# Side-chain preferences of a minibinder against a Bizionia polyketide cyclase family protein

The starting design is a 65-residue minibinder whose three helices lie against a largely hydrophobic surface of its target, a Bizionia protein of the polyketide cyclase / dehydrase and lipid transport family.

Target sequence: MTYTTEIRINQNLETFTSKLINTDNLKHWQLGLNDYDYIYGTPSKTGFKIRLHYTLDTKSFFLIQTISKSALPDELHLTYESKGIYTIQENCFTAVSEKESLWVSKNEVIPTTFKMRLMLLIMPSIFKNQTKTYMQNFKNFAENGISINPKK

Starting design: SYVEQLSPEGRRKLAGALSLRKKIKGKDPAEQIAHIMYLMAKNPDLDNVPDELVRQALKEGLAAQ

Co-folded model of the target and the binder:
């Protein structure tokens, strides 16, 4: 399943992408993120791999995030791994003006279990809607310093 | 019947997926995903079922509700 989302960020390209790539900022725009563990590689570089720990509605899970391509400020491609699902996220960034940038995120969600295939068929918009929400949360954080996680 | 082409485990998983959707309906998308991801972590599914059979079995299961 593939979808594309986009958002305009009222910051220049370098400032915006520097905030986006900073792993310590993830807690400010990804709801329910508790912490992350280092696995491999160098921060912001191709091959960087971390485990992200989430808790939402009393349910805990983790994702393994890998930077598959880092060509900042123009591109940042990520993969996400968990049981039953694999996501390829291709992010592209362009300057709209000196003070405004466009973030386009293309996602391919690949279910690897029967139950997850069923869930994506009966709830096809769930991942797109979450991506839109997370991108808006990032916009609020980057532009106005608003953190989504009250514990952080 | 497309549902009958599923293993007994596949049929239980179909029923479970429909039940989960009903249970989490109306929650925030991030919370819905948390429920889905939590259940995947506890109960990995190893059935190798073709995509077309999954889609057709789902149509039959929804029509039966």
């Amino acid at each position: 399943m593939t979808y594309t989302t986009e958002i305009r960020i009222n910051q220049n390209l370098e400032t915006f992408t520097s905030k986006l790539i900073n792993t310590d900022n993830l807690k400010h725009w990804q709801l329910g993120l508790n912490d992350y563990d280092y696995i491999y590689g160098t921060p912001s570089k191709t091959g960087f791999k971390i485990r992200l720990h989430y808790t939402l509605d009393t349910k805990s899970f983790f994702l393994i995030q890998t930077i598959s391509k880092s060509a900042l400020p123009d591109e940042l491609h990520l993969t996400y791994e968990s049981k039953g699902i694999y996501t390829i996220q291709e992010n592209c960034f362009t300057a709209v003006s000196e003070k405004e940038s466009l973030w386009v995120s293309k996602n391919e969600v690949i279910p690897t279990t029967f139950k997850m295939r069923l869930m994506l068929l009966i709830m096809p918009s769930i991942f797109k809607n979450q991506t839109k929400t997370y991108m808006q949360n990032f916009k609020n954080f980057a532009e106005n310093g608003i953190s989504i996680n009250p514990k952080k | 019947s497309y549902v009958e082409q599923l293993s007994p485990e596949g049929r239980r998983k179909l029923a479970g997926a429909l039940s989960l959707r009903k249970k989490i309906k109306g929650k925030d998308p991030a919370e819905q995903i948390a429920h889905i991801m939590y259940l995947m972590a506890k109960n990995p599914d190893l059935d190798n079922v073709p995509d077309e059979l999954v889609r057709q079995a789902l149509k039959e299961g929804l029509a039966a509700q």

Binder helices 1 and 3 rest on a helical stretch of the target that presents F114, L118 and I122. Helix 2 covers target M116, M119 and I126 and reaches the strand residues L56, K59 and F61, while the loop after it runs past target T113 to R117. All structures and binding outcomes described here are predicted, and none has been measured. Each variant is made from the best design so far, called the reference, and compared with it.

## The helical contact surface

Against the starting design, the M40V variant wins on predicted affinity. At this helix 2 position, valine lies against target K115 and M116 as methionine did, and binder E31 and L46 gain contacts with target L56 and F114, respectively. The shorter side chain may let the binder settle closer. This variant becomes the reference.

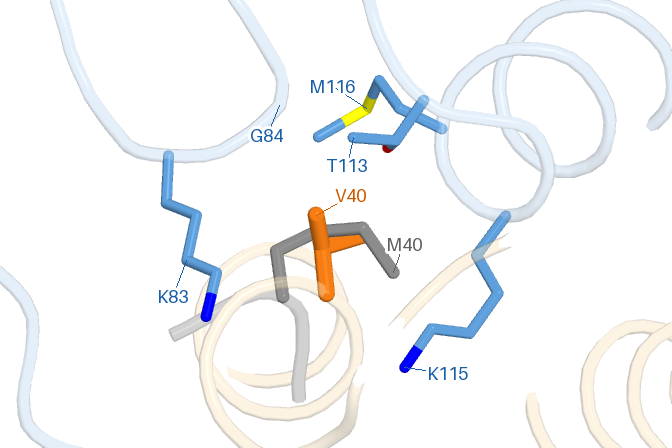
M40V beside target T113, K115 and M116, with the old side chain in gray, the new one in orange and target residues in blue. Here and below, any dashes link polar atoms that lie close in one sampled model; the description keeps to bonds found in a majority of the models.

The binder carrying I24M is predicted to underperform the reference. Either residue touches target M123 from helix 1, and the small gains and losses elsewhere do not clearly explain the decline. I24 is retained.

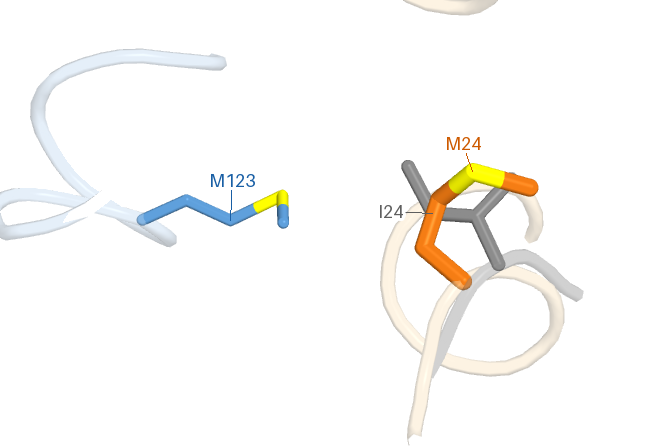
I24M next to target M123.

Within helix 2, the Q32L mutation greatly decreases the binder's computed affinity. The glutamine lies against target M123 and I126, whereas the leucine variant cannot be placed reliably on the target. Hydrophobic neighbours evidently do not guarantee that a hydrophobic replacement will suit, although the cause remains unclear. Q32 stays.

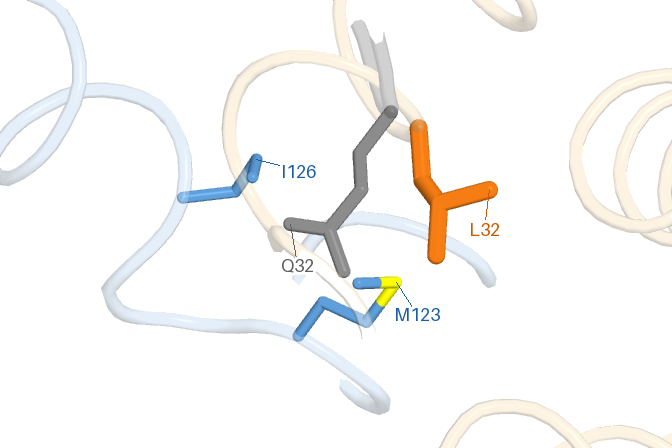
Q32L laid onto the earlier design's pose, with target M123 and I126.

The computed outcome of L58A is strongly positive for binding. Leucine in helix 3 touches target L121 and I122, while alanine reaches only L121. In exchange, binder L62 meets target I122, binder R21 hydrogen-bonds to that residue's backbone, and binder I36 meets target I126, although binder Q32 leaves target M123. Removing bulk plausibly lets the surrounding side chains fit better. L58A joins the reference.

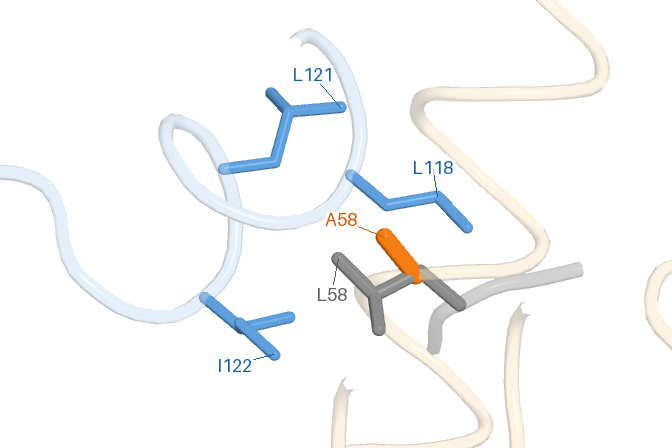
L58A facing target L118, L121 and I122.

With Y38D and V40L together in helix 2, predicted binding comes out far weaker than for the reference. Aspartate keeps the tyrosine's contact with target K59 and adds a salt bridge, and leucine touches target K115 and M116 as valine did. Binder I36, however, loses target I126. This pair alone cannot show which mutation is responsible, and neither is kept.

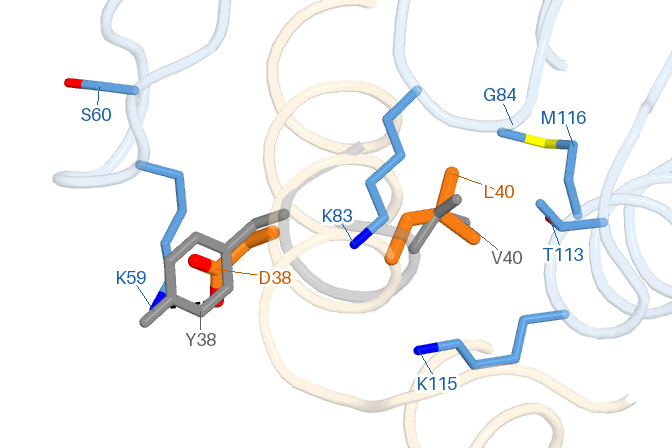
V40L and Y38D among target residues including K59, K115 and M116.

Against the reference, P29H loses heavily on predicted affinity. The proline sits at the start of helix 2 against target N129 and Q130, and with histidine no dependable bound arrangement emerges. Proline often suits the first turn of a helix, so its compact, rigid ring may both shape this end and fit the target. It remains in place.

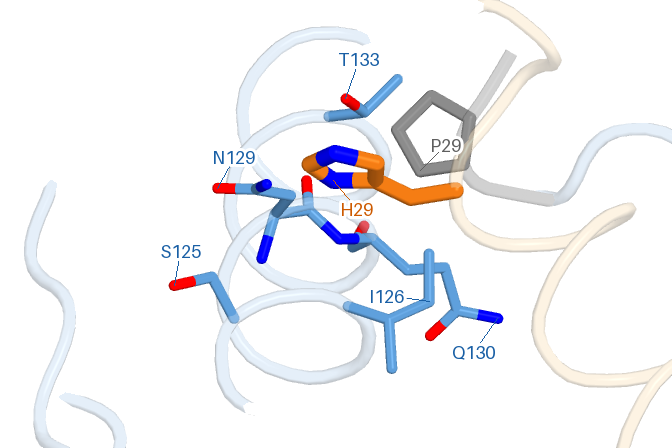
P29H laid onto the earlier design's pose, near target I126, N129 and Q130.

## Around target F114, K115 and K59

Carrying K13L in helix 1 and N43G in the loop after helix 2, the binder outperforms the reference in modelled binding. Leucine preserves the lysine's contacts with target F114 and K115 while removing a positive charge close to K115. Glycine gives up the asparagine's backbone hydrogen bond to target K115, and binder P44 forms one instead. Relief of repulsion, a rearranged loop or both could account for the gain. Both mutations are carried forward.

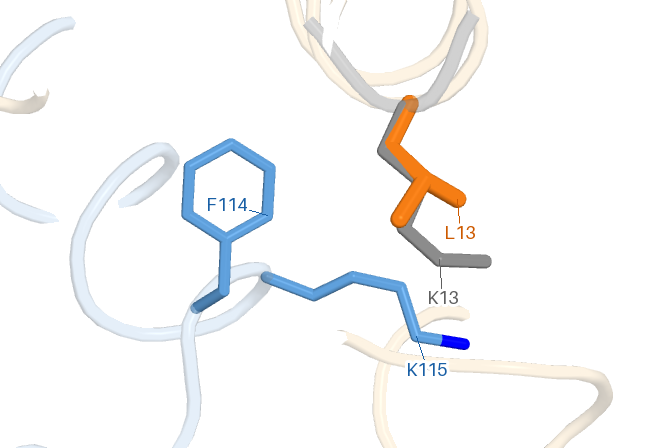
K13L beside target F114 and K115.

Within the same loop, L46M leaves the binder's predicted affinity essentially unaltered. Methionine lies on target F114 as leucine does, and their backbones now share a hydrogen bond. Either hydrophobic side chain appears adequate, and the reference keeps L46.

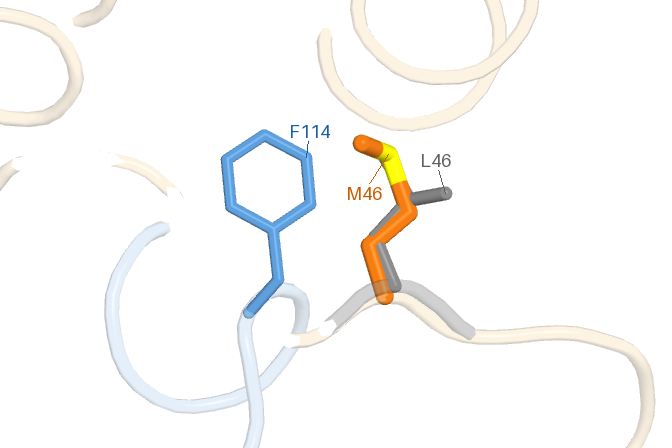
L46M next to target F114.

The computed outcome of Y38F is flat for binding. Both aromatic rings rest against target K59, which suggests that the tyrosine hydroxyl contributes little. The reference is unchanged.

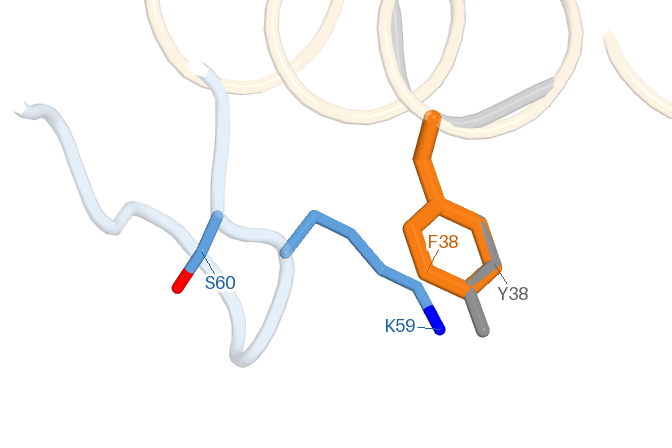
Y38F with target K59 and S60.

With Y38D alone, predicted binding comes out about equal to the reference. Aspartate again forms a salt bridge with target K59, perhaps too exposed to solvent to bring a net benefit, and it is not adopted. Its neutrality points to V40L as the likelier cause of the earlier pair's decline, although the reference has changed since then. That reading agrees with valine also being preferred to the larger methionine at binder position 40.

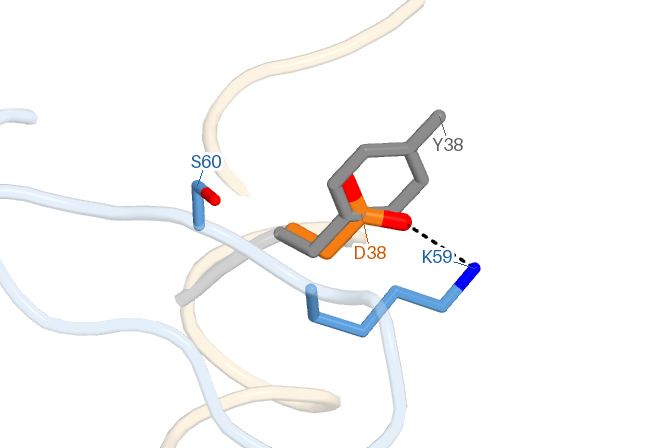
Y38D with target K59 and S60.

Against the reference, the variant combining L13E and A58I loses by a wide margin on predicted affinity. Glutamate keeps the contacts with target F114 and K115 and adds a salt bridge to K115, while isoleucine extends beyond target L121 to L118 and I122. Yet binder L14 loses target L118, and binder L39 and P44 lose their backbone hydrogen bonds to target K115. Renewed bulk at position 58 would be consistent with the L58A result, but the two effects are not separated. Neither mutation is kept.

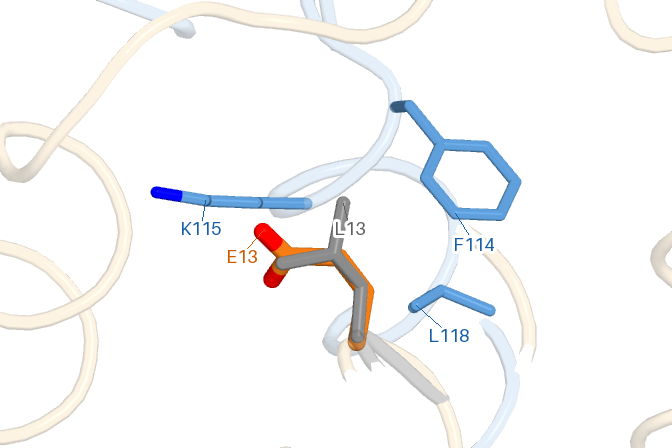
L13E near target F114, K115 and L118.

The binder bearing A17Y is expected to fall far short of the reference in binding. Alanine in helix 1 touches only target L118, whereas tyrosine also reaches K115 and M119 and hydrogen-bonds to the K115 backbone. Meanwhile binder L39 loses its hold on target K115 and M119, and binder R21 loses its hydrogen bond to target I122. The large ring seems to make its contacts at its neighbours' expense, and A17 stays.

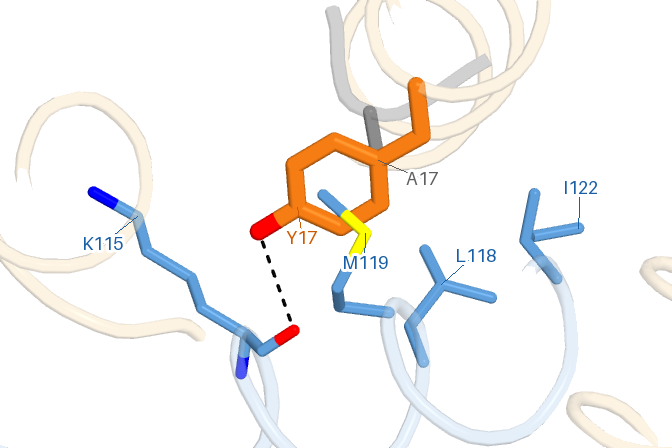
A17Y among target K115, L118, M119 and I122.

## The binder loop and its neighbouring helices

Within the loop, D45V sharply decreases the binder's predicted affinity. Aspartate hydrogen-bonds to target T113 and to the backbone of F114 and K115, where a target helix begins. A carboxylate suits the free amide groups at such a helix end. Valine merely touches target T113, and the backbone bonds from binder K42 and P44 to target K115 also disappear. Loss of this polar network probably explains the result, and D45 is retained.

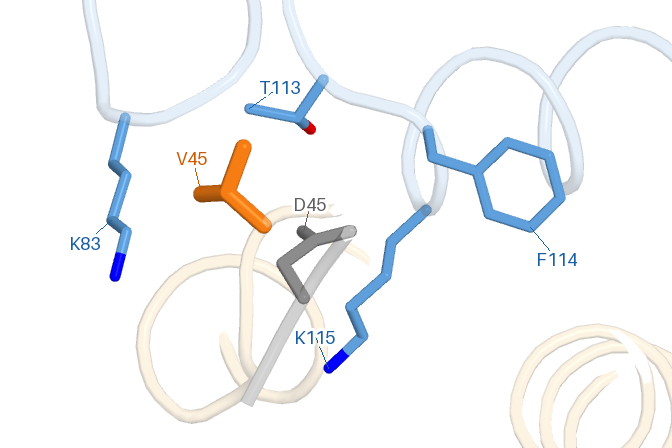
D45V beside target T113, F114 and K115.

For D45E with D51E, the computed effect on binding is neutral. Binder E45 preserves the hydrogen bonds to the target F114 and K115 backbone, though it no longer bonds to T113. In helix 3, E51 only grazes target R117, with which aspartate formed a salt bridge. Unless the mutations offset each other, the backbone bonds seem to matter more than that bridge. The reference keeps both aspartates.

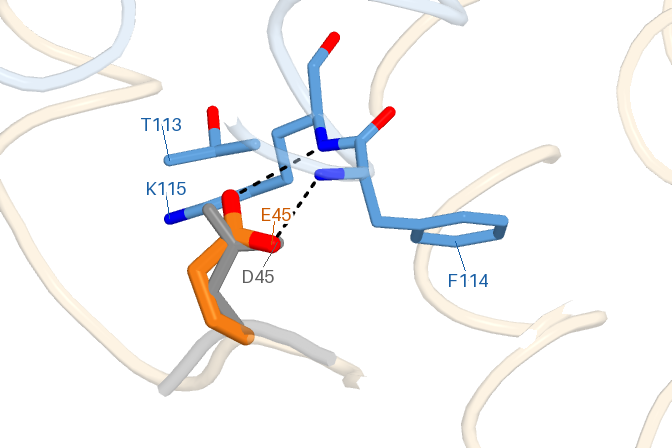
D45E beside target T113, F114 and K115.

With E31K and Y38H in helix 2, modelled binding is about level with the reference. Lysine keeps the glutamate's contact with target L56 and also touches D57, while histidine takes the tyrosine's place against target K59. Reversing the charge near an acidic residue brings no evident benefit in this pairing, and neither mutation is adopted.

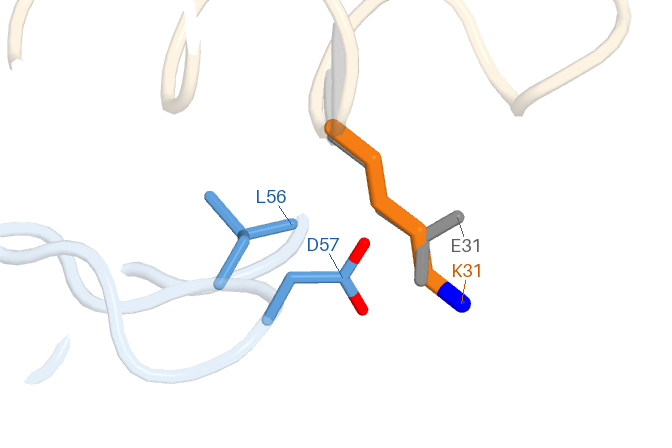
E31K next to target L56 and D57.

Against the reference, Y38Q ties on predicted affinity. Glutamine maintains the contact with target K59 and adds a hydrogen bond to it. As with aspartate, a polar interaction with this lysine appears to be worth little, and Y38 remains.

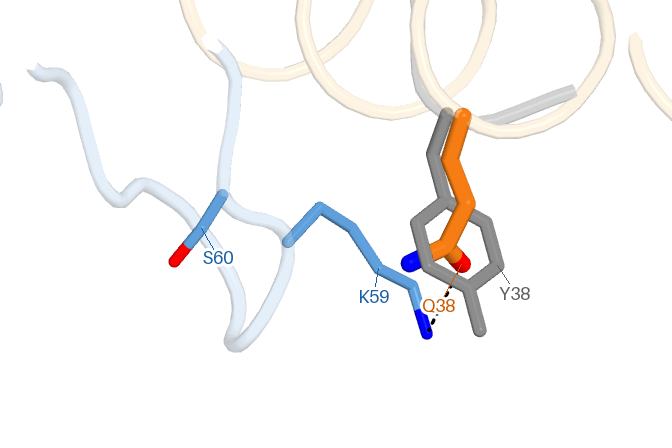
Y38Q with target K59 and S60.

The binder carrying K42F greatly underperforms the reference in computed binding. This loop lysine bonds to target K115 through its backbone, whereas phenylalanine makes only marginal contact. The hydrogen bonds from binder P44 to target K115 and from binder D45 to target T113 also vanish, as does the contact of binder A30 with target Y134. The aromatic side chain may shift the loop and with it the binder's seating. K42 is kept.

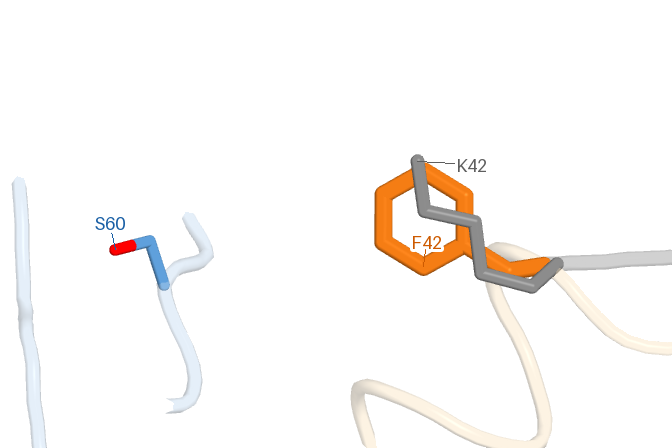
K42F near target S60.

Further along the loop, P44R markedly decreases predicted affinity. The proline backbone hydrogen-bonds to target K115, but the arginine variant has no trustworthy placement from which to read contacts. Lost rigidity and an added positive charge near that lysine are both possible causes. P44 stays.

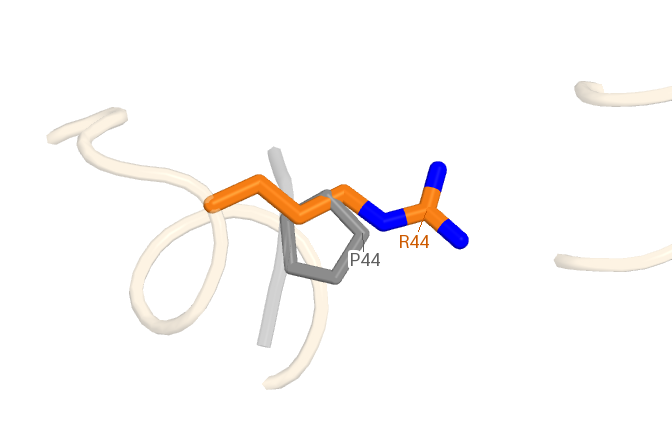
P44R laid onto the earlier design's pose, with no target residue close enough to be drawn.

The computed outcome of L14I is negative for binding. Both isomers touch target L118 from helix 1. Binder E31 moves close to the like-charged target D57, but this also happens in neutral variants, so the contacts do not explain the loss. Branching nearer the backbone may fit this helical site less well, and L14 is retained.

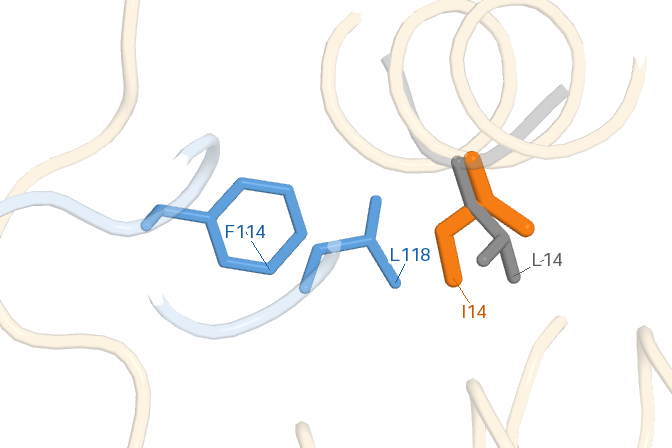
L14I beside target F114 and L118.

## The interface as a whole

The best design of the series carries K13L, M40V, N43G and L58A. It is predicted to bind far better than the starting design, and its interface is modelled with confidence.

Final design: SYVEQLSPEGRRLLAGALSLRKKIKGKDPAEQIAHIMYLVAKGPDLDNVPDELVRQAAKEGLAAQ

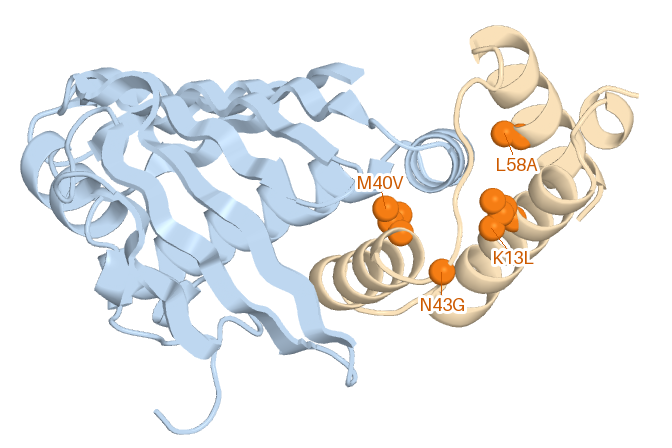
The whole final complex, with the target in pale blue, the binder in pale orange and the side chains that differ from the start as orange spheres.

The predictions favor a closely fitted hydrophobic surface over target F114, L118, L121 and I122, with leucine at binder position 14 and alanine at 17 and 58. Leucine at 13 is favored in combination with glycine at 43, and isoleucine at 24 is preferred to methionine. In helix 2, the preferred residues are P29, Q32 and a compact valine at 40. Binder I33, I36 and M37 supply further hydrophobic contacts, although no variant tests them.

In the binder loop, the predictions favor a carboxylate at 45 facing the target F114 and K115 backbone, with K42 and P44 preserved. Position 46 accepts leucine or methionine, and position 38 in helix 2 tolerates aromatic, polar and acidic side chains. The changes to avoid are added bulk at 17, 40 and 58, a hydrophobic residue in place of Q32, K42 or D45, and replacement of the prolines at 29 and 44. On this target, an extra salt bridge or hydrogen bond is not enough to improve predicted binding, which appears to depend more on side chains that leave room for their neighbours to fit.